# Mutations in a minibinder against a YybH family protein

The target was a YybH family protein from Alphaproteobacteria.

Target sequence: MPLMVKDIGPTEDVEAIRNQRRGWKDAFVAKNVEQILSYYAPGDELVSYDIMPPLEYSGLDVYRESWKNFFGAFEGSPGMDNKDLQVKCSGDIAFATNLIRLHGKMSGHDVSMWLRETCCMRKIDGKWLLVHDHVSVPMDLSNGMALTGLTPT

Starting binder sequence: NDEDGALLLFPLQFRQEVKNAKGKDIDDEDLKSLIEELGKRLGLSPEIIEALKEYFIKNGFDDFFDDN

Predicted structure:
Amino acid sequence: MPLMVKDIGPTEDVEAIRNQRRGWKDAFVAKNVEQILSYYAPGDELVSYDIMPPLEYSGLDVYRESWKNFFGAFEGSPGMDNKDLQVKCSGDIAFATNLIRLHGKMSGHDVSMWLRETCCMRKIDGKWLLVHDHVSVPMDLSNGMALTGLTPT
Amino acid sequence: NDEDGALLLFPLQFRQEVKNAKGKDIDDEDLKSLIEELGKRLGLSPEIIEALKEYFIKNGFDDFFDDN
């Protein structure tokens, strides 16, 4: 049997978080950096782990610059597909997991990569805002190389 | 194809390495050498590496490094 995807938590909160994930993706496709950042907790609470150096982004200011650099590499709109989104929440704390496929056109080439994504959120003034996110790919232990070509099973 | 992920990472890392190391006085031959070295490190085929060099020659290095 394949793994059953199951959300945990009050239905209202799960639905709000799933809506937030959709809104975030729409902002990503639009290359709208300020709209992306509007889904994150204000101030210095954010810690983000990206696939590329540095080891972490702490706070919104450095994170804003990372998004500008990222979008600057795309020709036209980037895309994102999601697979196996699960939301777990209790009280004002939640996390969501999924596989994401980043794709688009860069440097004259069609590009595509599947990554693992974890999003951690707090409910602040009635809104589910990100306080942490993390994307990664597995590593081949025999040579230390990132495995950038994996796809969901 | 298998190189699509490495091709996503290449321009991101290339931009970062040029900004960190050399600034605006890097000539075209320095940039071609960096494309060669980075492409090999990311496992890109020689054909893709040459296509990237050609792409940046045609489209200019300076525009790629501007933070609009």

Nothing was measured experimentally: the structures were computed, and each outcome was judged from the predicted interface.

## Trial 1: L12->N, L52->Y

In the starting binder, the first template, L12 (helix 1) lay against target F70 and M106, and L52 (helix 3) against target H109. The double mutant was predicted to bind far more loosely. It could not be placed reliably, perhaps because polar asparagine suited the hydrophobic patch poorly.

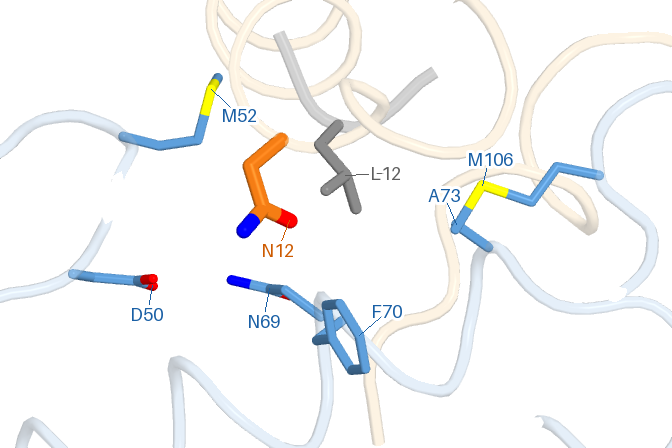
L12->N overlaid on the template's pose near target F70 and M106, with the old side chain gray, the new one orange and target residues blue. Only one of the repeated predictions is pictured each time, with dashes for its possible hydrogen bonds; a bond that most other predictions lack is treated as absent in the text.

## Trial 2: L7->T, L8->Y, Y55->N

Binder L7 touched target H109, while L8 sat among target L102, M106, V111 and M113. On helix 3, Y55 hydrogen-bonded to target E75 and covered S107 and G108. Versus the template, predicted binding was much weaker. No dependable pose emerged; burying a hydroxyl at position 8 or losing the ring at 55 may have been costly.

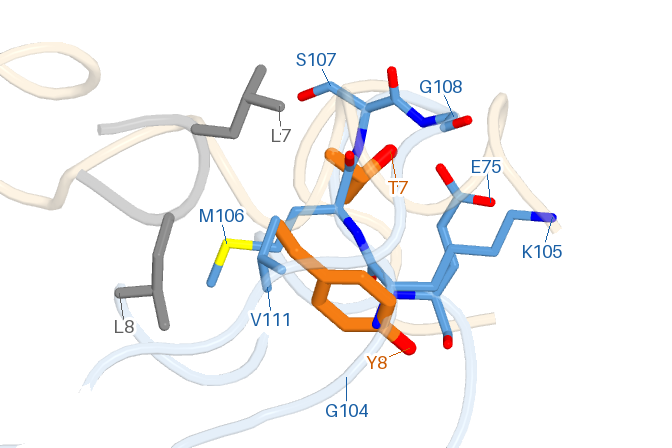
L8->Y and L7->T overlaid on the template's pose near target M106 and V111.

## Trial 3: P11->F, N20->K, K40->E

Binder P11, in helix 1, rested on target M106; N20 and K40 had no persistent contacts. The computed call was far better, and this variant became the template.

F11 spanned target M106, S107, H109 and V111, whereas K20 stayed free and E40 only grazed target M145. Elsewhere the binder gained contacts with target T148 and M52, while its K19, L52 and Y55 lost links to target N69, H109 and E75, respectively. Replacing a helix-distorting proline with a broad aromatic side chain plausibly helped, although that mutation was not isolated.

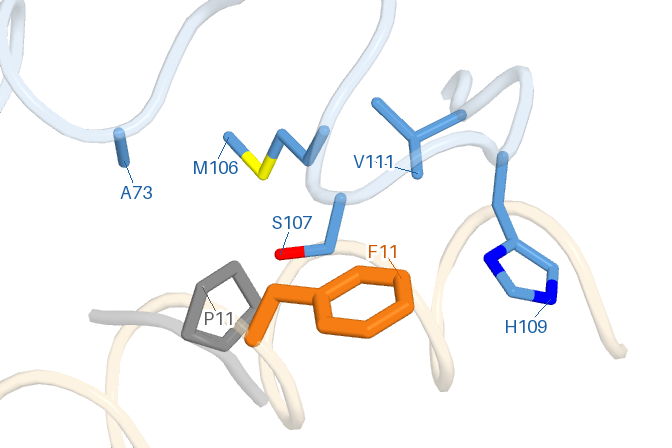
P11->F beside target M106, S107, H109 and V111.

## Trial 4: L7->V, R15->E, N68->T

Binder R15, in helix 1, hydrogen-bonded to target N69 and the G72 backbone and lay along G72 and A73. Binder L7 and N68 brushed target V111 and G72, respectively. Against the target, this form was predicted to perform far worse than the template.

V7 met target H109 and V111, T68 had no lasting partner, and E15 merely leaned on target N69. Binder D4 also lost its backbone bond to target S112. The shorter, acidic glutamate probably could not replace arginine as a hydrogen-bond donor.

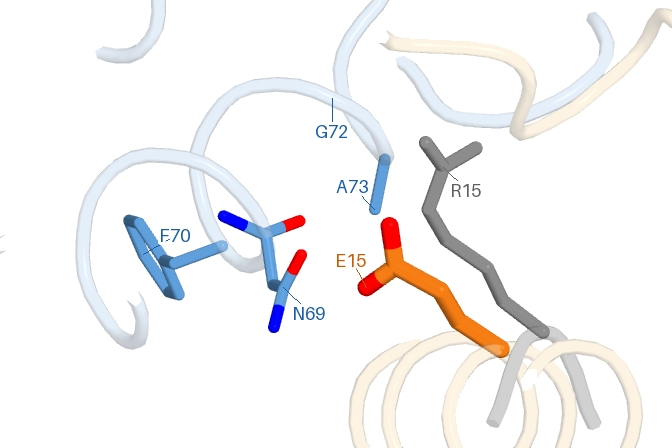
R15->E beside target N69, G72 and A73.

## Trial 5: D2->N, L9->E, R15->E

Binder D2 skimmed target G149, L9 contacted target I51, M113 and T148, and R15 bonded to target N69 and G72. The variant's modelled grip loosened greatly. Its placement was uncertain, but a charge in the largely nonpolar site of L9 may have compounded the loss of arginine.

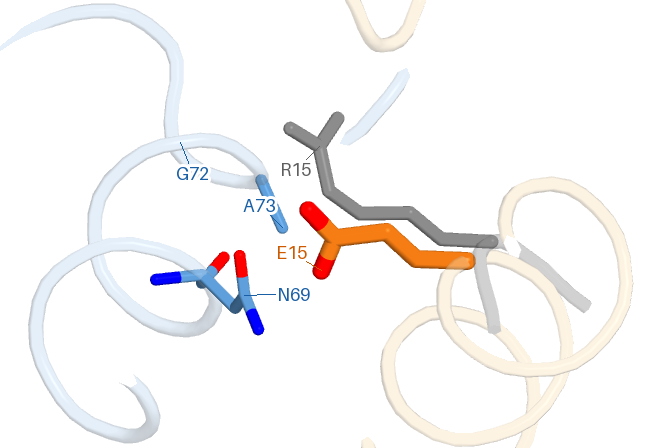
R15->E with target N69, G72 and A73.

## Trial 6: L7->T, L12->F, L42->S

Binder L12 nestled against target M52, F70 and M106, while L7 and L42 (helix 2) grazed target V111 and M145. The mutant was predicted to be a looser binder than the template.

T7 rested on target V111, and S42 remained peripheral. F12 reached target A73 and F74 but left M52, and binder F11 and R15 lost links to target V111 and N69. The rigid ring may have displaced its neighbours.

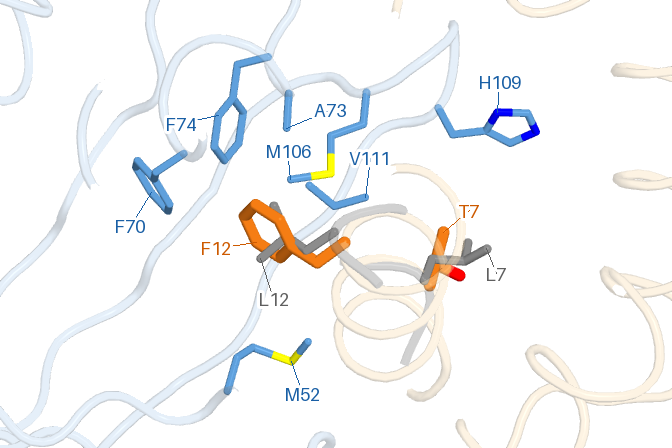
L12->F and L7->T near target F70, F74, M106 and V111.

## Trial 7: A51->E, N68->V

Binder A51, in helix 3, had no stable contact, and the C-terminal N68 scarcely reached target G72. Relative to the template, predicted binding was stronger, and both mutations were kept. E51 hydrogen-bonded to target H109, and V68 lay against target K31 and F71. Either the polar link or the added packing could explain the gain.

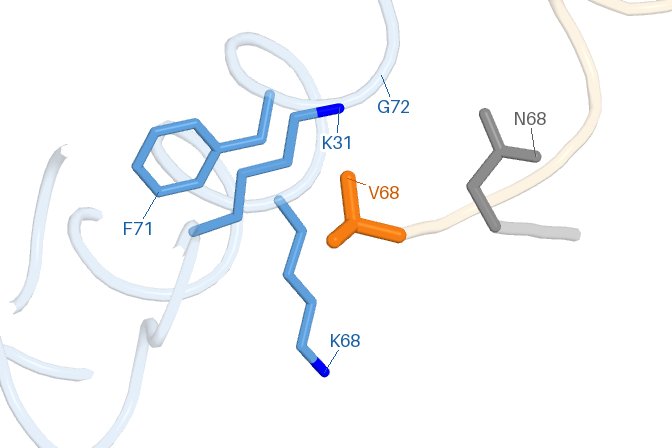
N68->V among target K31, K68, F71 and G72.

## Trial 8: L8->F, L12->M, Q16->W

Binder L8 occupied the pocket formed by target L102, M106 and V111 to M113. Binder L12 touched target M52, F70 and M106, and Q16 skirted target M52 and P53. The prediction came out worse than for the template.

F8 added target F70 and F74, M12 kept the leucine's partners, and W16 settled on target M52. Binder Q13 and L9 lost target M52 and I51, suggesting crowding by the tryptophan.

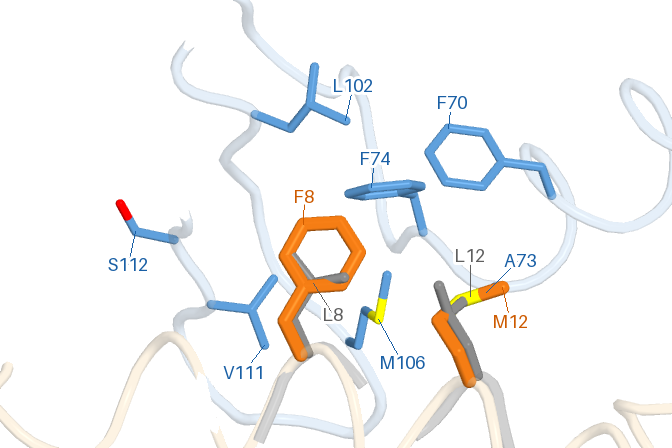
L8->F and L12->M near target F70, F74, L102 and M106.

## Trial 9: L12->M, D66->K

Binder L12 faced target M52, F70 and M106, while loop residue D66 had no regular partner. This form was predicted to perform on a par with the template, which was retained. M12 preserved those contacts and added target A73; K66 stayed unengaged. Flexible, nonpolar methionine appeared to be an adequate substitute for leucine.

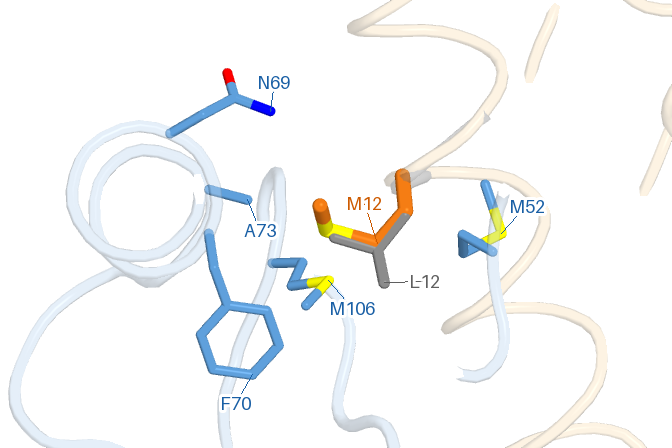
L12->M beside target M52, F70, A73 and M106.

## Trial 10: L9->V, R15->F

Binder L9 lay against target I51, M113 and T148, and R15 hydrogen-bonded to target N69 and G72. The predicted grip on the target loosened. V9 kept only target M113, F15 touched only target A73, and helix 3 lost its hydrogen bonds to target H109 and S107. Valine probably lacked reach, and a phenyl ring could not supply arginine's polar bonds.

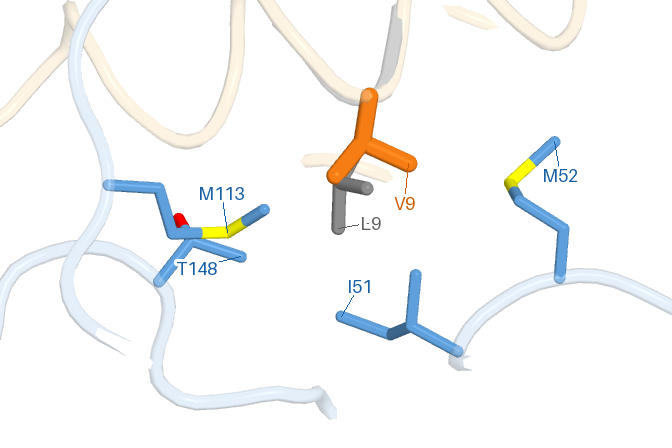
L9->V near target I51, M113 and T148.

## Trial 11: D4->Y, R15->Q

Binder D4 touched target V111 and paired backbone to backbone with S112, while R15 engaged target N69, G72 and A73. Binding was expected to be looser than the template's. Y4 preserved the pairing and added target D110, but Q15 bonded only to the target N69 backbone. The reduced contact at position 15 seemed the likelier cause.

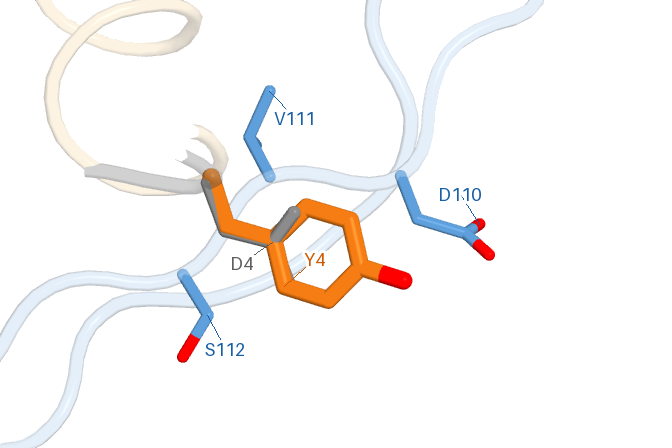
D4->Y beside target D110, V111 and S112.

## Trial 12: L7->I, L8->P, R15->M

Binder L7 lightly touched target D110 and V111, L8 sat in the hydrophobic pocket, and R15 bonded to target N69 and G72. Compared with the template, computed binding was far weaker. No trustworthy pose resulted. Proline may have distorted helix 1 and underfilled the pocket, while methionine lacked arginine's donor groups.

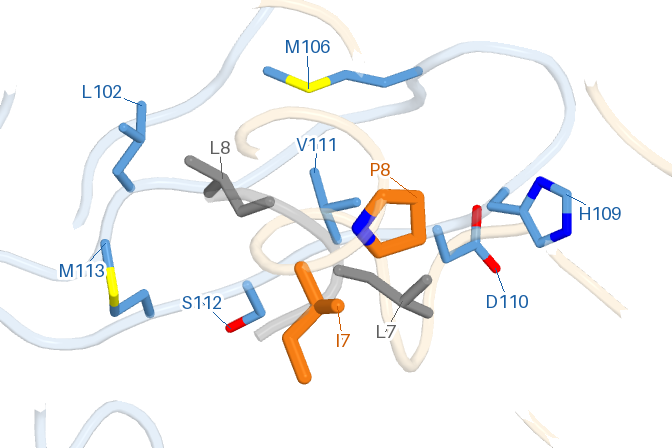
L8->P and L7->I overlaid on the template's pose near target L102, V111 and M113.

## Trial 13: D4->A, L8->F, E29->K

Binder D4 paired with target S112, L8 lay in the pocket beside target L102, and E29 (helix 2) made no consistent contact. The computed call was better, and all three mutations entered the template.

A4 kept the backbone pairing, K29 stayed free, and F8 again extended to target F70 and F74. Fuller aromatic packing was a plausible cause. If so, the setback in trial 8 arose from the accompanying mutations, most likely Q16->W.

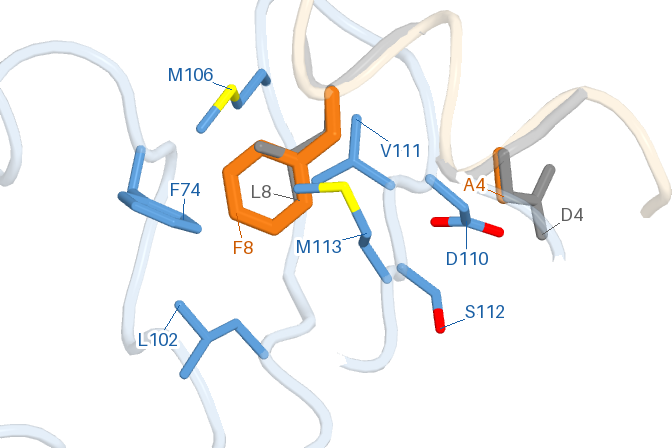
L8->F and D4->A near target F74, L102, V111 and S112.

## Trial 14: F8->W, K19->Q, G43->Y

Binder F8 filled the pocket as far as target F70 and F74; K19 and loop residue G43 grazed target N69 and M145. Against the target, this form fared far worse than the template in prediction.

Q19 and Y43 hydrogen-bonded to target N69 and N143. W8 exchanged target S112 for H103, and binder Y55 lost its bond to target S107 and its packing with G108 and H109. Tryptophan may have been too large, though the contacts did not settle the cause.

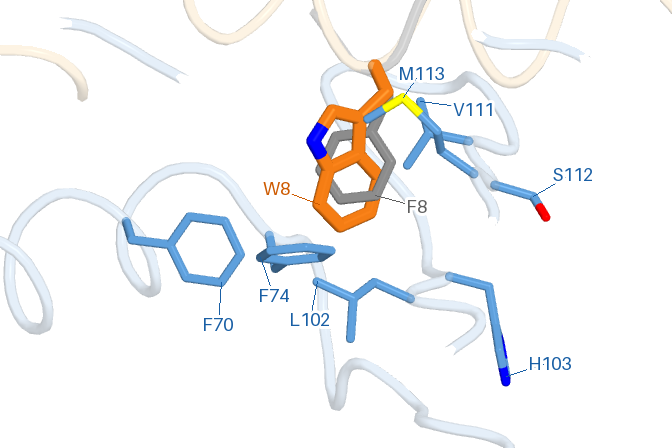
F8->W among target F70, F74, L102 and H103.

## Trial 15: L12->Y, R15->E, E51->T

Binder L12 covered target M52, F70 and M106, R15 bonded to target N69 and G72, and E51 to target H109. The modelled grip slackened sharply. The variant had no reliable placement, possibly because it combined a bulky, more polar ring at 12 with the removal of hydrogen-bonding partners.

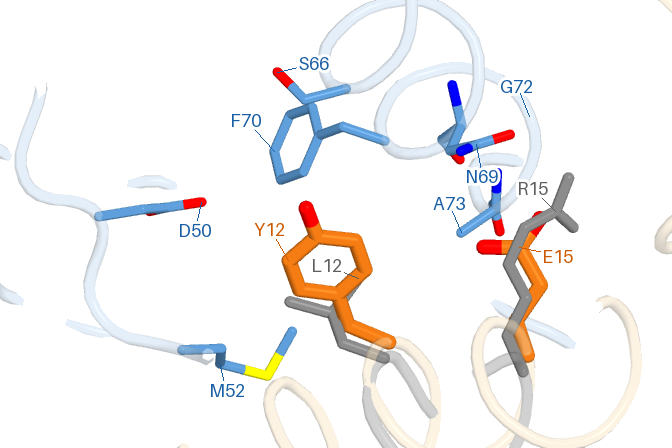
L12->Y and R15->E near target M52, N69, F70 and G72.

## Trial 16: F8->N, F11->Q, Y55->F

Binder F8 and F11 covered the nonpolar surface around target M106 and V111, and Y55 hydrogen-bonded to the target S107 backbone. The mutant was predicted to bind much more loosely than the template. Its position was unresolved; replacing both phenylalanines with amides probably removed much of the hydrophobic anchoring.

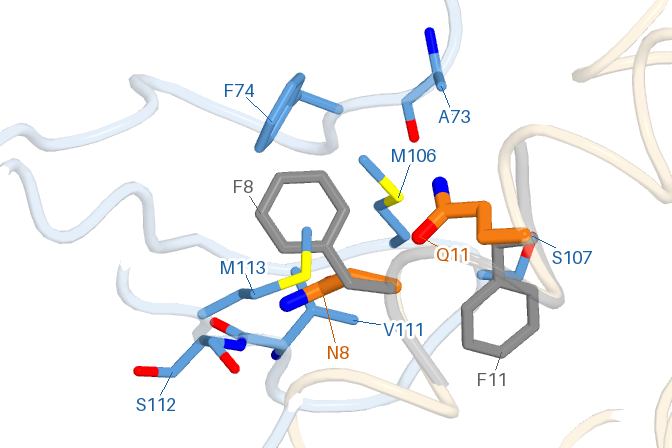
F8->N and F11->Q overlaid on the template's pose near target F74, M106 and V111.

## Trial 17: K19->Q, L42->V, I48->R, D66->K

Binder K19 and L42 made glancing contact with target N69 and M145, while I48 (helix 3) and D66 had no steady partners. Versus the template, predicted binding was stronger, and all four mutations were adopted.

Q19 hydrogen-bonded to target N69, V42 and R48 only brushed target M145 and H109, and K66 remained free. The new bond may have helped, having perhaps been outweighed in trial 14, but its effect was not isolated.

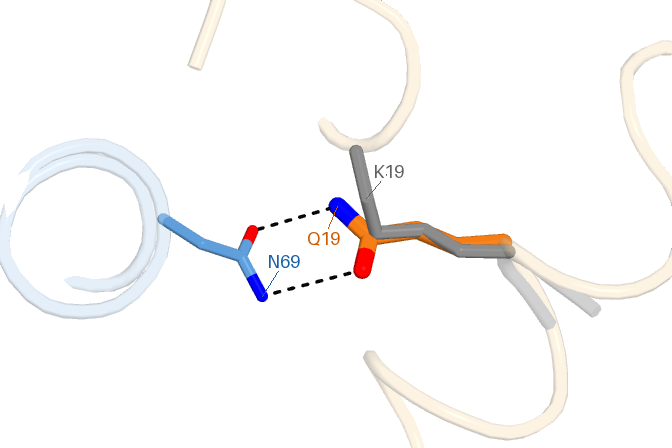
K19->Q beside target N69.

## The final design and what the predictions favored

The trial 17 variant was the best overall, with a confidently modelled interface and far better predicted binding than the start. It combined the mutations of trials 3, 7, 13 and 17.

Final sequence: NDEAGALFLFFLQFRQEVQKAKGKDIDDKDLKSLIEELGERVGLSPERIEELKEYFIKNGFDDFFKDV

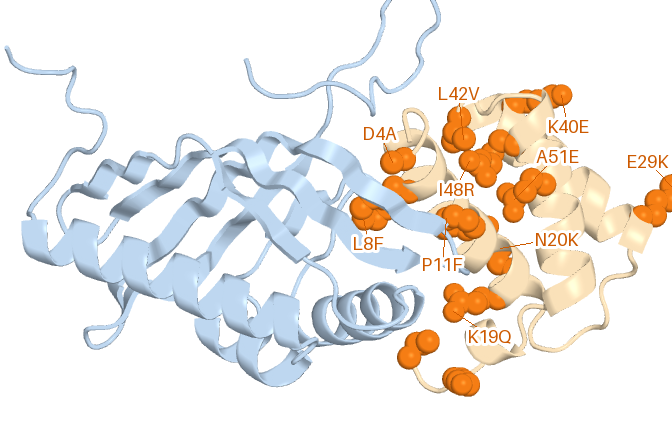
The final complex, with the target pale blue, the binder pale orange and side chains that differ from the start as orange spheres.

The predictions favored a hydrophobic face on binder helix 1: phenylalanine at 8 in the pocket lined by target F70, F74 and L102, phenylalanine at 11 over target M106 and V111, leucine at 9 against target M113, and leucine or methionine at 12. Binder positions 4 and 5 paired with target S112 through the backbone, a bond that survived different side chains at 4.

Around this core, the favored designs made hydrogen bonds from binder R15 to target N69 and G72, Q19 to target N69, E51 to target H109, and Y55 to target S107. The predictions disfavored variants with polar residues at 8, 9, 11 or 12, proline or tryptophan at 8, valine at 9, aromatic rings at 12, or any tested replacement of R15. Because mutations always came in groups, these preferences remained inferences.